Nanobody edits against an IstB-like ATP-binding protein

The starting design is a 122-residue nanobody that sits against an IstB-like ATP-binding domain-containing protein from Lactococcus lactis subsp. cremoris. All structures and binding effects here, however believable, are computed rather than measured.

Target: MAFAKEVSEYYYTGGEGNTVVSGPAGTGKSHLAMSILKDCLQHTDLTVIFASWSEVLHLIKDSFDNKDSFYSTEYFMEVFRNTDLLVIDDIGSEKITEWSMSLLTEVLDARTKTIITTNLKSDEIRKKYHNRTYSRLFRGIGKKHSILKILKISVLVNCHSRRKQ

Starting nanobody: QVQLQESGGGLVQAGGSLRLSCAASGTKFRIYVMGWYRQAPGKERELVASILISGSTKYADSVKGRFTISRDNAKNTVYLQMNSLKPEDTAVYYCAVPDLGGVRIVGFPDYWGQGTQVTVSS

Backbone model:
Amino acid sequence: MAFAKEVSEYYYTGGEGNTVVSGPAGTGKSHLAMSILKDCLQHTDLTVIFASWSEVLHLIKDSFDNKDSFYSTEYFMEVFRNTDLLVIDDIGSEKITEWSMSLLTEVLDARTKTIITTNLKSDEIRKKYHNRTYSRLFRGIGKKHSILKILKISVLVNCHSRRKQ
Amino acid sequence: QVQLQESGGGLVQAGGSLRLSCAASGTKFRIYVMGWYRQAPGKERELVASILISGSTKYADSVKGRFTISRDNAKNTVYLQMNSLKPEDTAVYYCAVPDLGGVRIVGFPDYWGQGTQVTVSS
Repeated sequence: MAFAKEVSEYYYTGGEGNTVVSGPAGTGKSHLAMSILKDCLQHTDLTVIFASWSEVLHLIKDSFDNKDSFYSTEYFMEVFRNTDLLVIDDIGSEKITEWSMSLLTEVLDARTKTIITTNLKSDEIRKKYHNRTYSRLFRGIGKKHSILKILKISVLVNCHSRRKQ
Repeated sequence: QVQLQESGGGLVQAGGSLRLSCAASGTKFRIYVMGWYRQAPGKERELVASILISGSTKYADSVKGRFTISRDNAKNTVYLQMNSLKPEDTAVYYCAVPDLGGVRIVGFPDYWGQGTQVTVSS
């Protein structure tokens, strides 16, 4: 909660760069990402979207053969380009293809700030994605004045959860 | 909830024209796509035309060149100019938008208007 408020405030006060939230399944990554968006909505009139990556890909694929679908690539690019704060939830759980990787890179290129959640560790991301995509995911990480670069929930959960349990 | 108010339907002679309009209200969020579907008796609902907030358009093959979709982003209003109408264009025409709330999972249910009847007599 307090960390979600810190990340939210970083972004709604003009912070840039991406935040990658990684950790094992069931560690509360999506809940944390949602809490960041909810806090942003409580303090601002900014637009926020929480998008399941696998659902986005499914809807786009469906639109290839479904002439009646609104959910084209163009539609999602318009939504993602114009949303003030975006969460892309659970990358790496989908079948990673050249197409899906290219689309993810295009989304990240169209934005200055994006929150990404994943079950993959940093080295697994590097193995499964092209260097270009990896670079885009971690854009802004390593700059001296950016404090919100990589969030490893597995470290926080291991420390706090094991004390309680 | 999004409210959709359609107008402009009616009875028209073949070769004639109609202009449909639909105003969306009841949301503080941008409406990134708006469109028209139609349903003829005994048939399934089909997409007629859609328009993105950027102005990019999509048309069913059966209406291409005869129908023109446009939108006024300031009024959240979409229009369908229907020219050179044919009896096979007879249908109930529905305005539709997707539901994109503040904090939403993509793929939310669409909102539909009540429909407006277009009847083209031969």

Numbering runs sequentially along each chain, not by an antibody scheme. The nanobody's CDR1 and CDR2 loops lie on the target helix carrying Glu74, Tyr75 and Glu78. Framework residues hydrogen-bond to target Asp68, and several binder side chains surround nearby target Phe70. CDR3 extends from target Tyr71 to the strand containing Ile49 and Phe50. Each trial edits the working design, the best so far, and is compared with it. Edited positions always belong to the nanobody.

Trial 1 combines p.Tyr32Arg, p.Leu52Val and p.Arg104Ile, and predicted affinity is lower. No reliable pose emerges. In the working design, CDR1 Tyr32 rests on target Tyr75, Glu78, Val79 and Asn82, CDR2 Leu52 meets the same helix, and CDR3 Arg104 pairs its backbone with target Phe50. Losing an aromatic ring and shortening the leucine may both weaken helix packing.

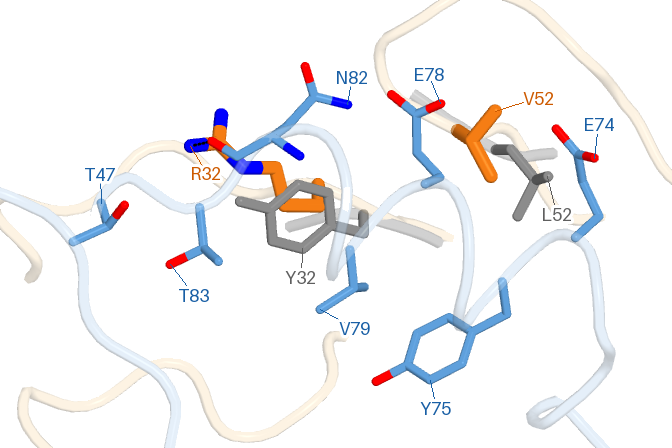
The p.Tyr32Arg and p.Leu52Val edits near target Glu74, Tyr75 and Glu78, with old side chains gray, new ones orange and target residues blue. These views use one predicted model apiece and draw its polar contacts as dashes; the text counts only contacts that most of the models share.

Trial 2, with p.Leu52Val, p.Pro98Phe and p.Phe108Tyr, gives a poorer predicted binder. Its placement is uncertain. CDR3 Pro98 sits against target Phe70 and Tyr71, where another ring may not fit, while Phe108 in the same loop has no stable contact. The shorter residue at 52 is also a suspect.

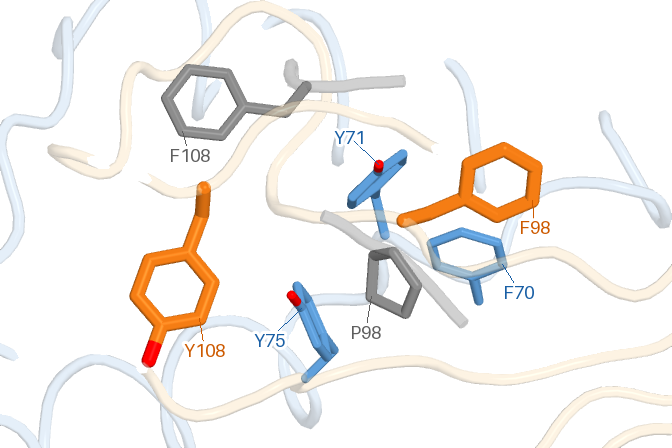
The p.Pro98Phe and p.Phe108Tyr edits with target Phe70, Tyr71 and Tyr75.

Trial 3 makes p.Val33Asn, p.Ser50Gly and p.Val103Gly, and the modelled interaction gets weaker. The model cannot settle on a pose. CDR1 Val33 and CDR2 Ser50 normally touch target Phe70, and CDR3 Val103 touches target Met34. A polar amide and glycines probably cover these hydrophobic surfaces less well.

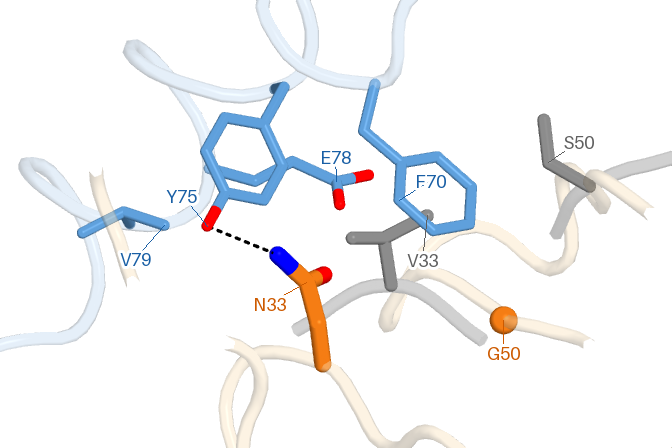
The p.Val33Asn and p.Ser50Gly edits beside target Phe70 and Tyr75.

Trial 4 introduces p.Leu52Ile, p.Ile105Leu and p.Gly107Arg, leaving predicted affinity about the same. Position 52 keeps target Glu74 but trades Tyr75 for Glu78. In CDR3, Leu105 sits more firmly on target Phe50, and Arg107 only grazes target Glu55. These modest exchanges are not kept.

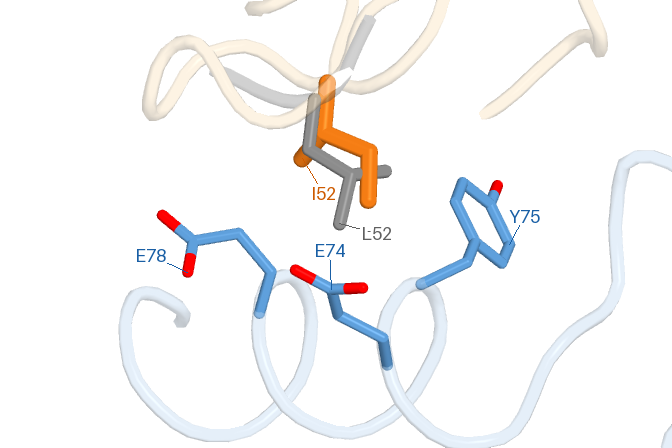
The p.Leu52Ile edit with target Glu74, Tyr75 and Glu78.

In trial 5, p.Val33Ala and p.Val106Ile are computed to be roughly neutral. CDR3 Ile106 turns a glancing contact into packing on target Met34, Val48 and Phe50, with a backbone hydrogen bond to Val48. However, the pose shifts, Ala33 loses target Phe70, and framework Tyr37 loses target Asp68 and Phe70. Gains and losses appear to cancel, and the starting sequence remains the working design.

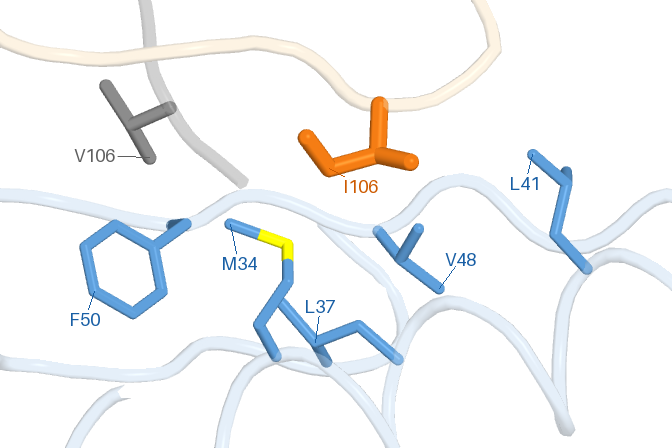
The p.Val106Ile edit near target Met34, Val48 and Phe50, with the old binder overlaid on the new pose.

Trial 6 brings p.Ser54Asp, p.Pro98Tyr and p.Leu100Tyr, a set computed to be unfavorable. It yields no dependable pose. CDR2 Ser54 lies near target Glu78, which could repel an aspartate. Tyrosines may crowd both the Pro98 site and the space that CDR3 Leu100 fills against target Ile49, Tyr75 and Val79.

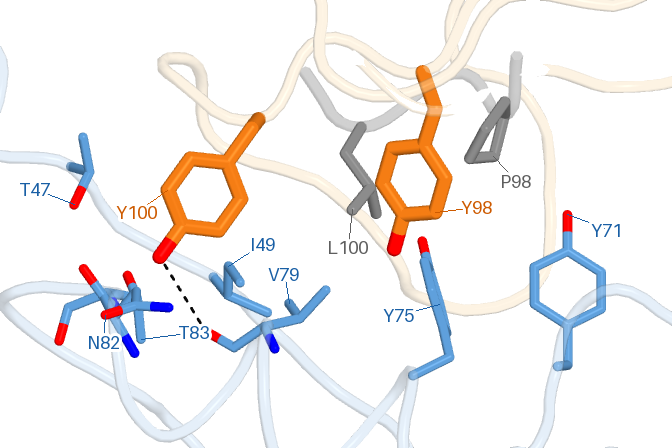
The p.Leu100Tyr and p.Pro98Tyr edits among target Ile49, Tyr71, Tyr75 and Val79.

With p.Gly35Lys, p.Ser54Gly and p.Leu100Ile in trial 7, predicted affinity is lower. The binding position is unresolved. CDR1 Gly35 lies at the edge of target Phe70, where a long, charged lysine may lack room. The other edits remove the hydroxyl near target Glu78 and reshape the contact with target Ile49, so the cause is unclear.

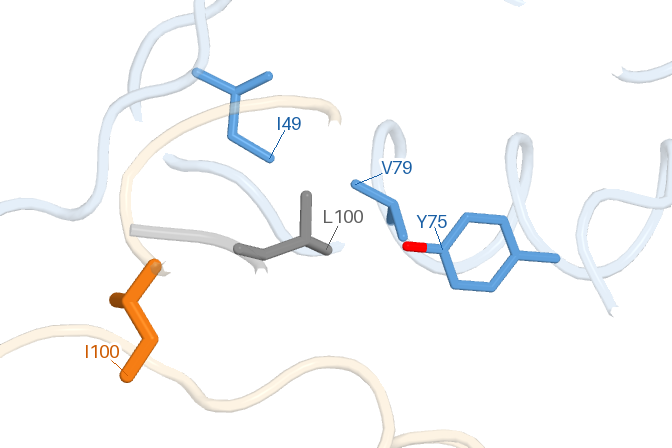
The p.Leu100Ile edit with target Ile49, Tyr75 and Val79.

Trial 8 pairs p.Pro98Ile with p.Gly102Asp and produces a poorer predicted binder. No convincing pose results. CDR3 Gly102 has no lasting contact to lose, whereas isoleucine may be too bulky for proline's place against target Phe70 and Tyr71.

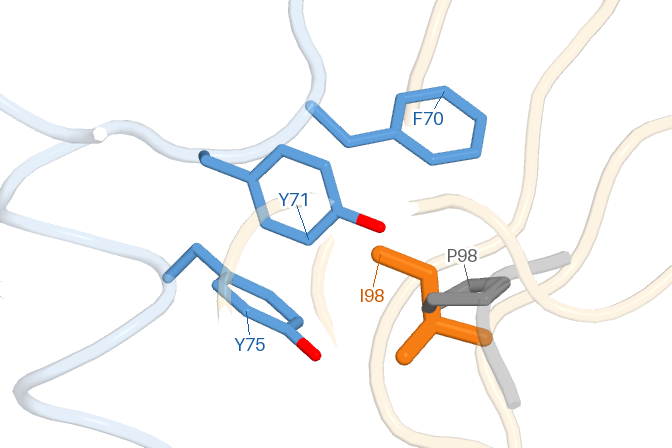
The p.Pro98Ile edit beside target Phe70, Tyr71 and Tyr75, with the variant overlaid on the earlier pose.

Trial 9 makes p.Ile53Arg, p.Gly102Asp and p.Ile105Asp, and the modelled interaction gets much stronger. In CDR2, Ile53's packing on target Glu78 gives way to a hydrogen bond from Arg53's backbone. Asp102 now meets target Leu41, while position 105 loses its faint contact with target Phe50. These small changes do not fully explain the gain, though Asp102's presence casts further suspicion on Ile98 in trial 8. This becomes the working design.

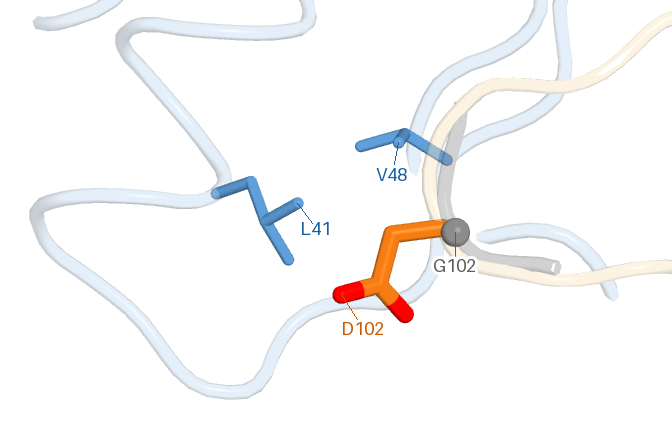
The p.Gly102Asp edit near target Leu41 and Val48.

In trial 10, p.Val103Ile and p.Val106Ala give a better predicted binder. Position 103 exchanges packing on target Met34, Leu37 and Val48 for a light touch on target Phe50. Position 106 goes from brushing target Glu55 to brushing Leu59. The contacts do not account for the improvement, but both edits are carried forward.

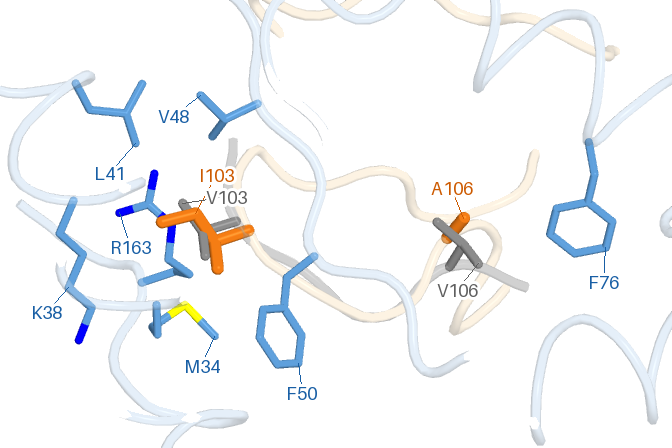
The p.Val103Ile and p.Val106Ala edits with target Met34, Leu41, Val48 and Phe50.

Trial 11 combines p.Arg30Leu, p.Ser54Tyr and p.Ile103Gln, and predicted affinity is much lower. CDR1 position 30 gives up a hydrogen bond to the backbone of target Asn82 for packing on target Thr47. Ser54 now bonds to target Glu78 through both backbone and hydroxyl, and tyrosine keeps only the backbone bond. Gln103 merely skims a largely hydrophobic patch around target Phe50. The lost hydrogen bonds are a plausible cost.

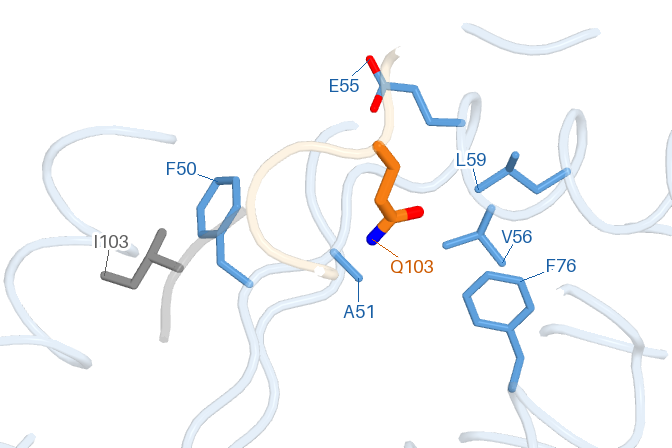
The p.Ile103Gln edit near target Phe50, Glu55 and Leu59, with the old binder overlaid on the new pose.

Trial 12 makes p.Phe29Tyr, p.Phe108Gly and p.Asp110Ile, and the modelled interaction changes little. CDR1 Tyr29 gains contact with target Thr47. Position 108 trades packing on target Leu59 for a backbone hydrogen bond to target Tyr71. In CDR3, Ile110 replaces aspartate's hydrogen bond to that tyrosine with packing on target Phe70 and Tyr71. Losses at binder Arg30 and Leu47 may offset the gains, and nothing is kept.

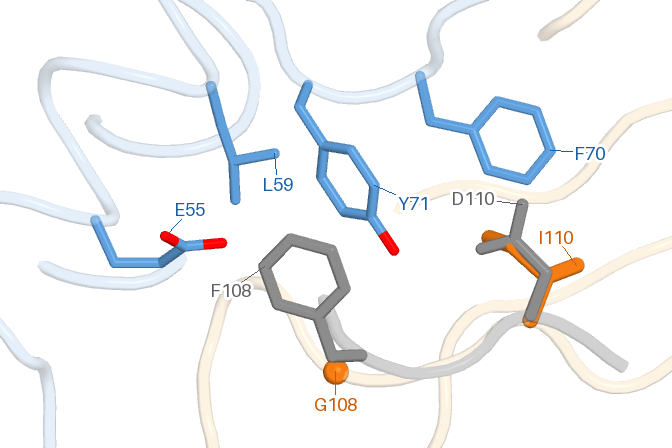
The p.Phe108Gly and p.Asp110Ile edits with target Leu59, Phe70 and Tyr71.

Trial 13, with p.Pro98Ala, p.Gly101Ser and p.Phe108Gly, is computed to be strongly unfavorable. Ala98 no longer reaches target Tyr75, and Gly108 again gives up target Leu59. CDR3 Ser101 gains a backbone bond with target Phe50, but binder Arg30, Tyr37 and Lys58 lose contacts. Since Gly108 also appears in a neutral trial, it is unlikely to be the whole explanation, and alanine may underfill position 98.

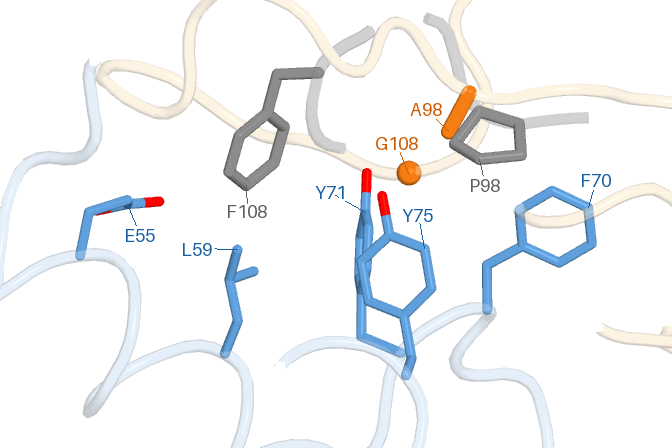
The p.Pro98Ala and p.Phe108Gly edits with target Leu59, Phe70, Tyr71 and Tyr75.

After p.Ser54Arg, p.Gly107Ala and p.Asp110Lys in trial 14, the modelled interaction gets weaker. Arg54 loses serine's side-chain bond to target Glu78 and brings positive charge close to target Arg81, while binder Arg53 loses its own bond to Glu78. Lys110 abandons target Tyr71, which Ala107 only brushes. Repulsion and lost hydrogen bonds probably both contribute.

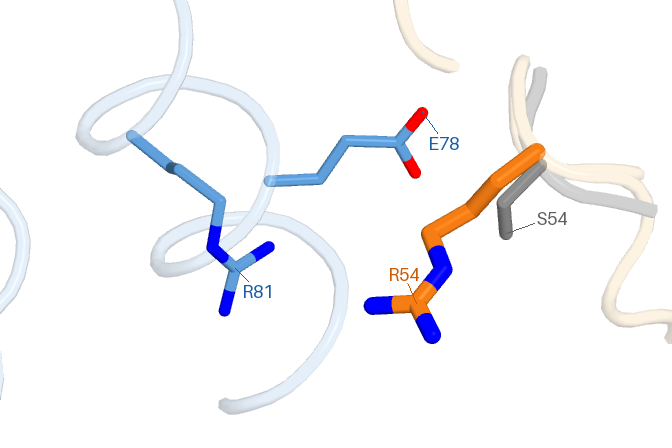
The p.Ser54Arg edit beside target Glu78 and Arg81.

Trial 15 introduces p.Leu52Trp, p.Ser54Lys and p.Pro98Ile, giving a much poorer predicted binder. It has no trustworthy pose. Tryptophan may overfill leucine's place on target Glu74, Tyr75 and Glu78. Lysine removes the hydroxyl that bonds to target Glu78, and Ile98 is already suspect.

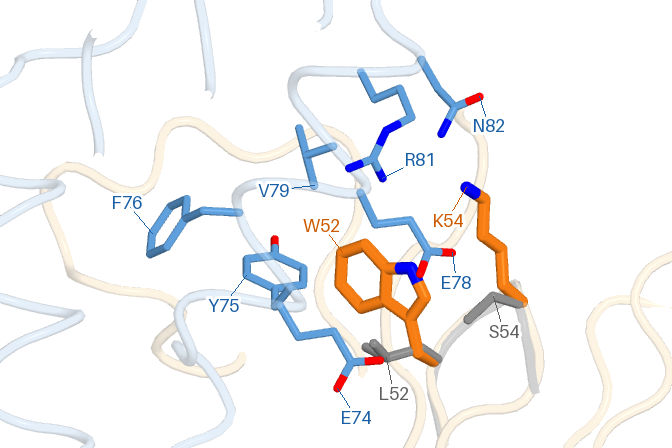
The p.Leu52Trp and p.Ser54Lys edits near target Glu74, Tyr75, Glu78 and Arg81, with the variant overlaid on the earlier pose.

Trial 16 combines p.Pro98Val, p.Leu100Val and p.Asp110Ile, and predicted affinity is higher. Val98 preserves contact with target Phe70, Tyr71 and Tyr75. Position 100 moves from skimming target Tyr75 to packing on target Ile49, and Ile110 again swaps a hydrogen bond for aromatic contacts. The pose shifts, bringing binder Phe29 onto target Leu41 and binder Phe108 onto target Ala51 and Val56. Better hydrophobic fit is a likely reason, though no edit is isolated. All three join the working design.

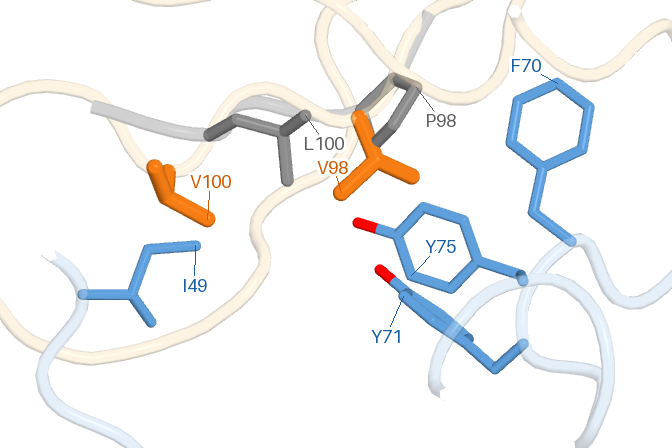
The p.Pro98Val and p.Leu100Val edits with target Ile49, Phe70, Tyr71 and Tyr75.

With p.Leu52Pro, p.Ser56Arg and p.Phe108Leu in trial 17, the modelled interaction gets much weaker. No pose is well defined. Proline may distort CDR2, where Ser56 hydrogen-bonds to target Glu74. Phe108 now fills a pocket including target Val56, Leu59, Phe76 and Phe80, so its ring may matter more than it did in trial 12.

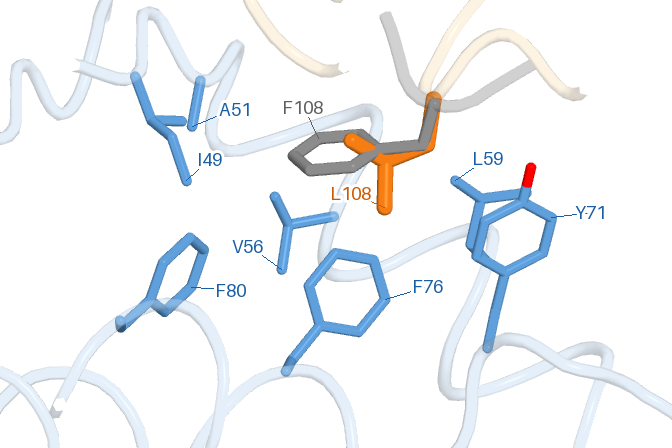
The p.Phe108Leu edit among target Val56, Leu59, Tyr71, Phe76 and Phe80.

Trial 18 makes p.Gly35Ala, p.Ser50Ile and p.Ile110Asn, which together are computed to be strongly unfavorable. The nanobody cannot be placed reliably. All three positions border target Phe70. Extra bulk at 35 and 50 may crowd that ring, while asparagine is less suited than isoleucine to covering it.

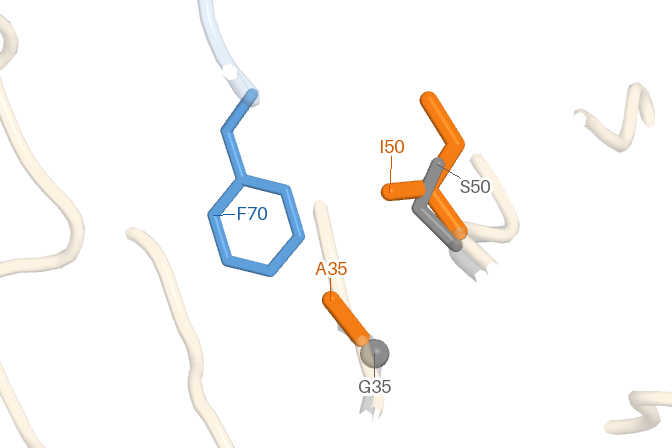
The p.Ser50Ile and p.Gly35Ala edits around target Phe70, with the variant overlaid on the earlier pose.

The best design overall comes from trial 16 and carries the edits of trials 9, 10 and 16. It is a much better predicted binder than the start, with a confidently modelled interface.

Final nanobody: QVQLQESGGGLVQAGGSLRLSCAASGTKFRIYVMGWYRQAPGKERELVASILRSGSTKYADSVKGRFTISRDNAKNTVYLQMNSLKPEDTAVYYCAVVDVGDIRDAGFPIYWGQGTQVTVSS

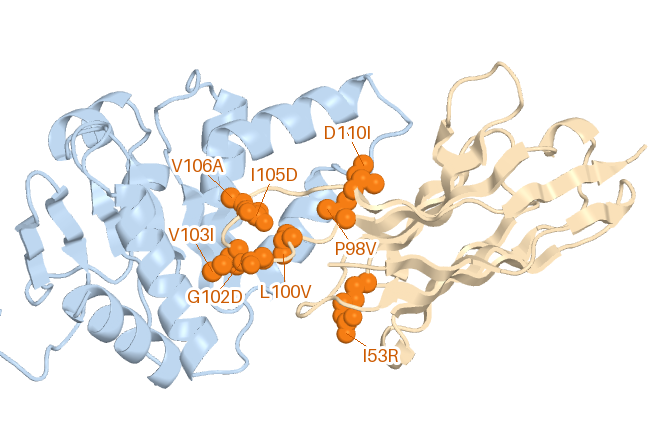
The final complex, with the target pale blue, the binder pale orange and side chains that differ from the start as orange spheres.

The predictions favor close hydrophobic cover for target Phe70, Tyr71 and Tyr75. On the binder, this means valine at 33 and 98, isoleucine at 110, and small residues at 35 and 50. Along the target helix, they favor binder Tyr32 and a leucine-sized residue at 52, with serines at 54 and 56 and the backbone of Arg53 hydrogen-bonding to target Glu74 and Glu78. Framework Tyr37 and Leu47 hold target Asp68. In the final pose, binder Phe108 fills the hydrophobic pocket, Val100 meets target Ile49, and Ile103 rests on target Met34, Leu37, Leu41 and Val48.

The predictions disfavor aromatic residues, isoleucine or alanine at binder position 98, replacing Ser54, adding positive charge near target Arg81, and crowding target Phe70. Because the edits come in groups, these preferences are inferences from combinations.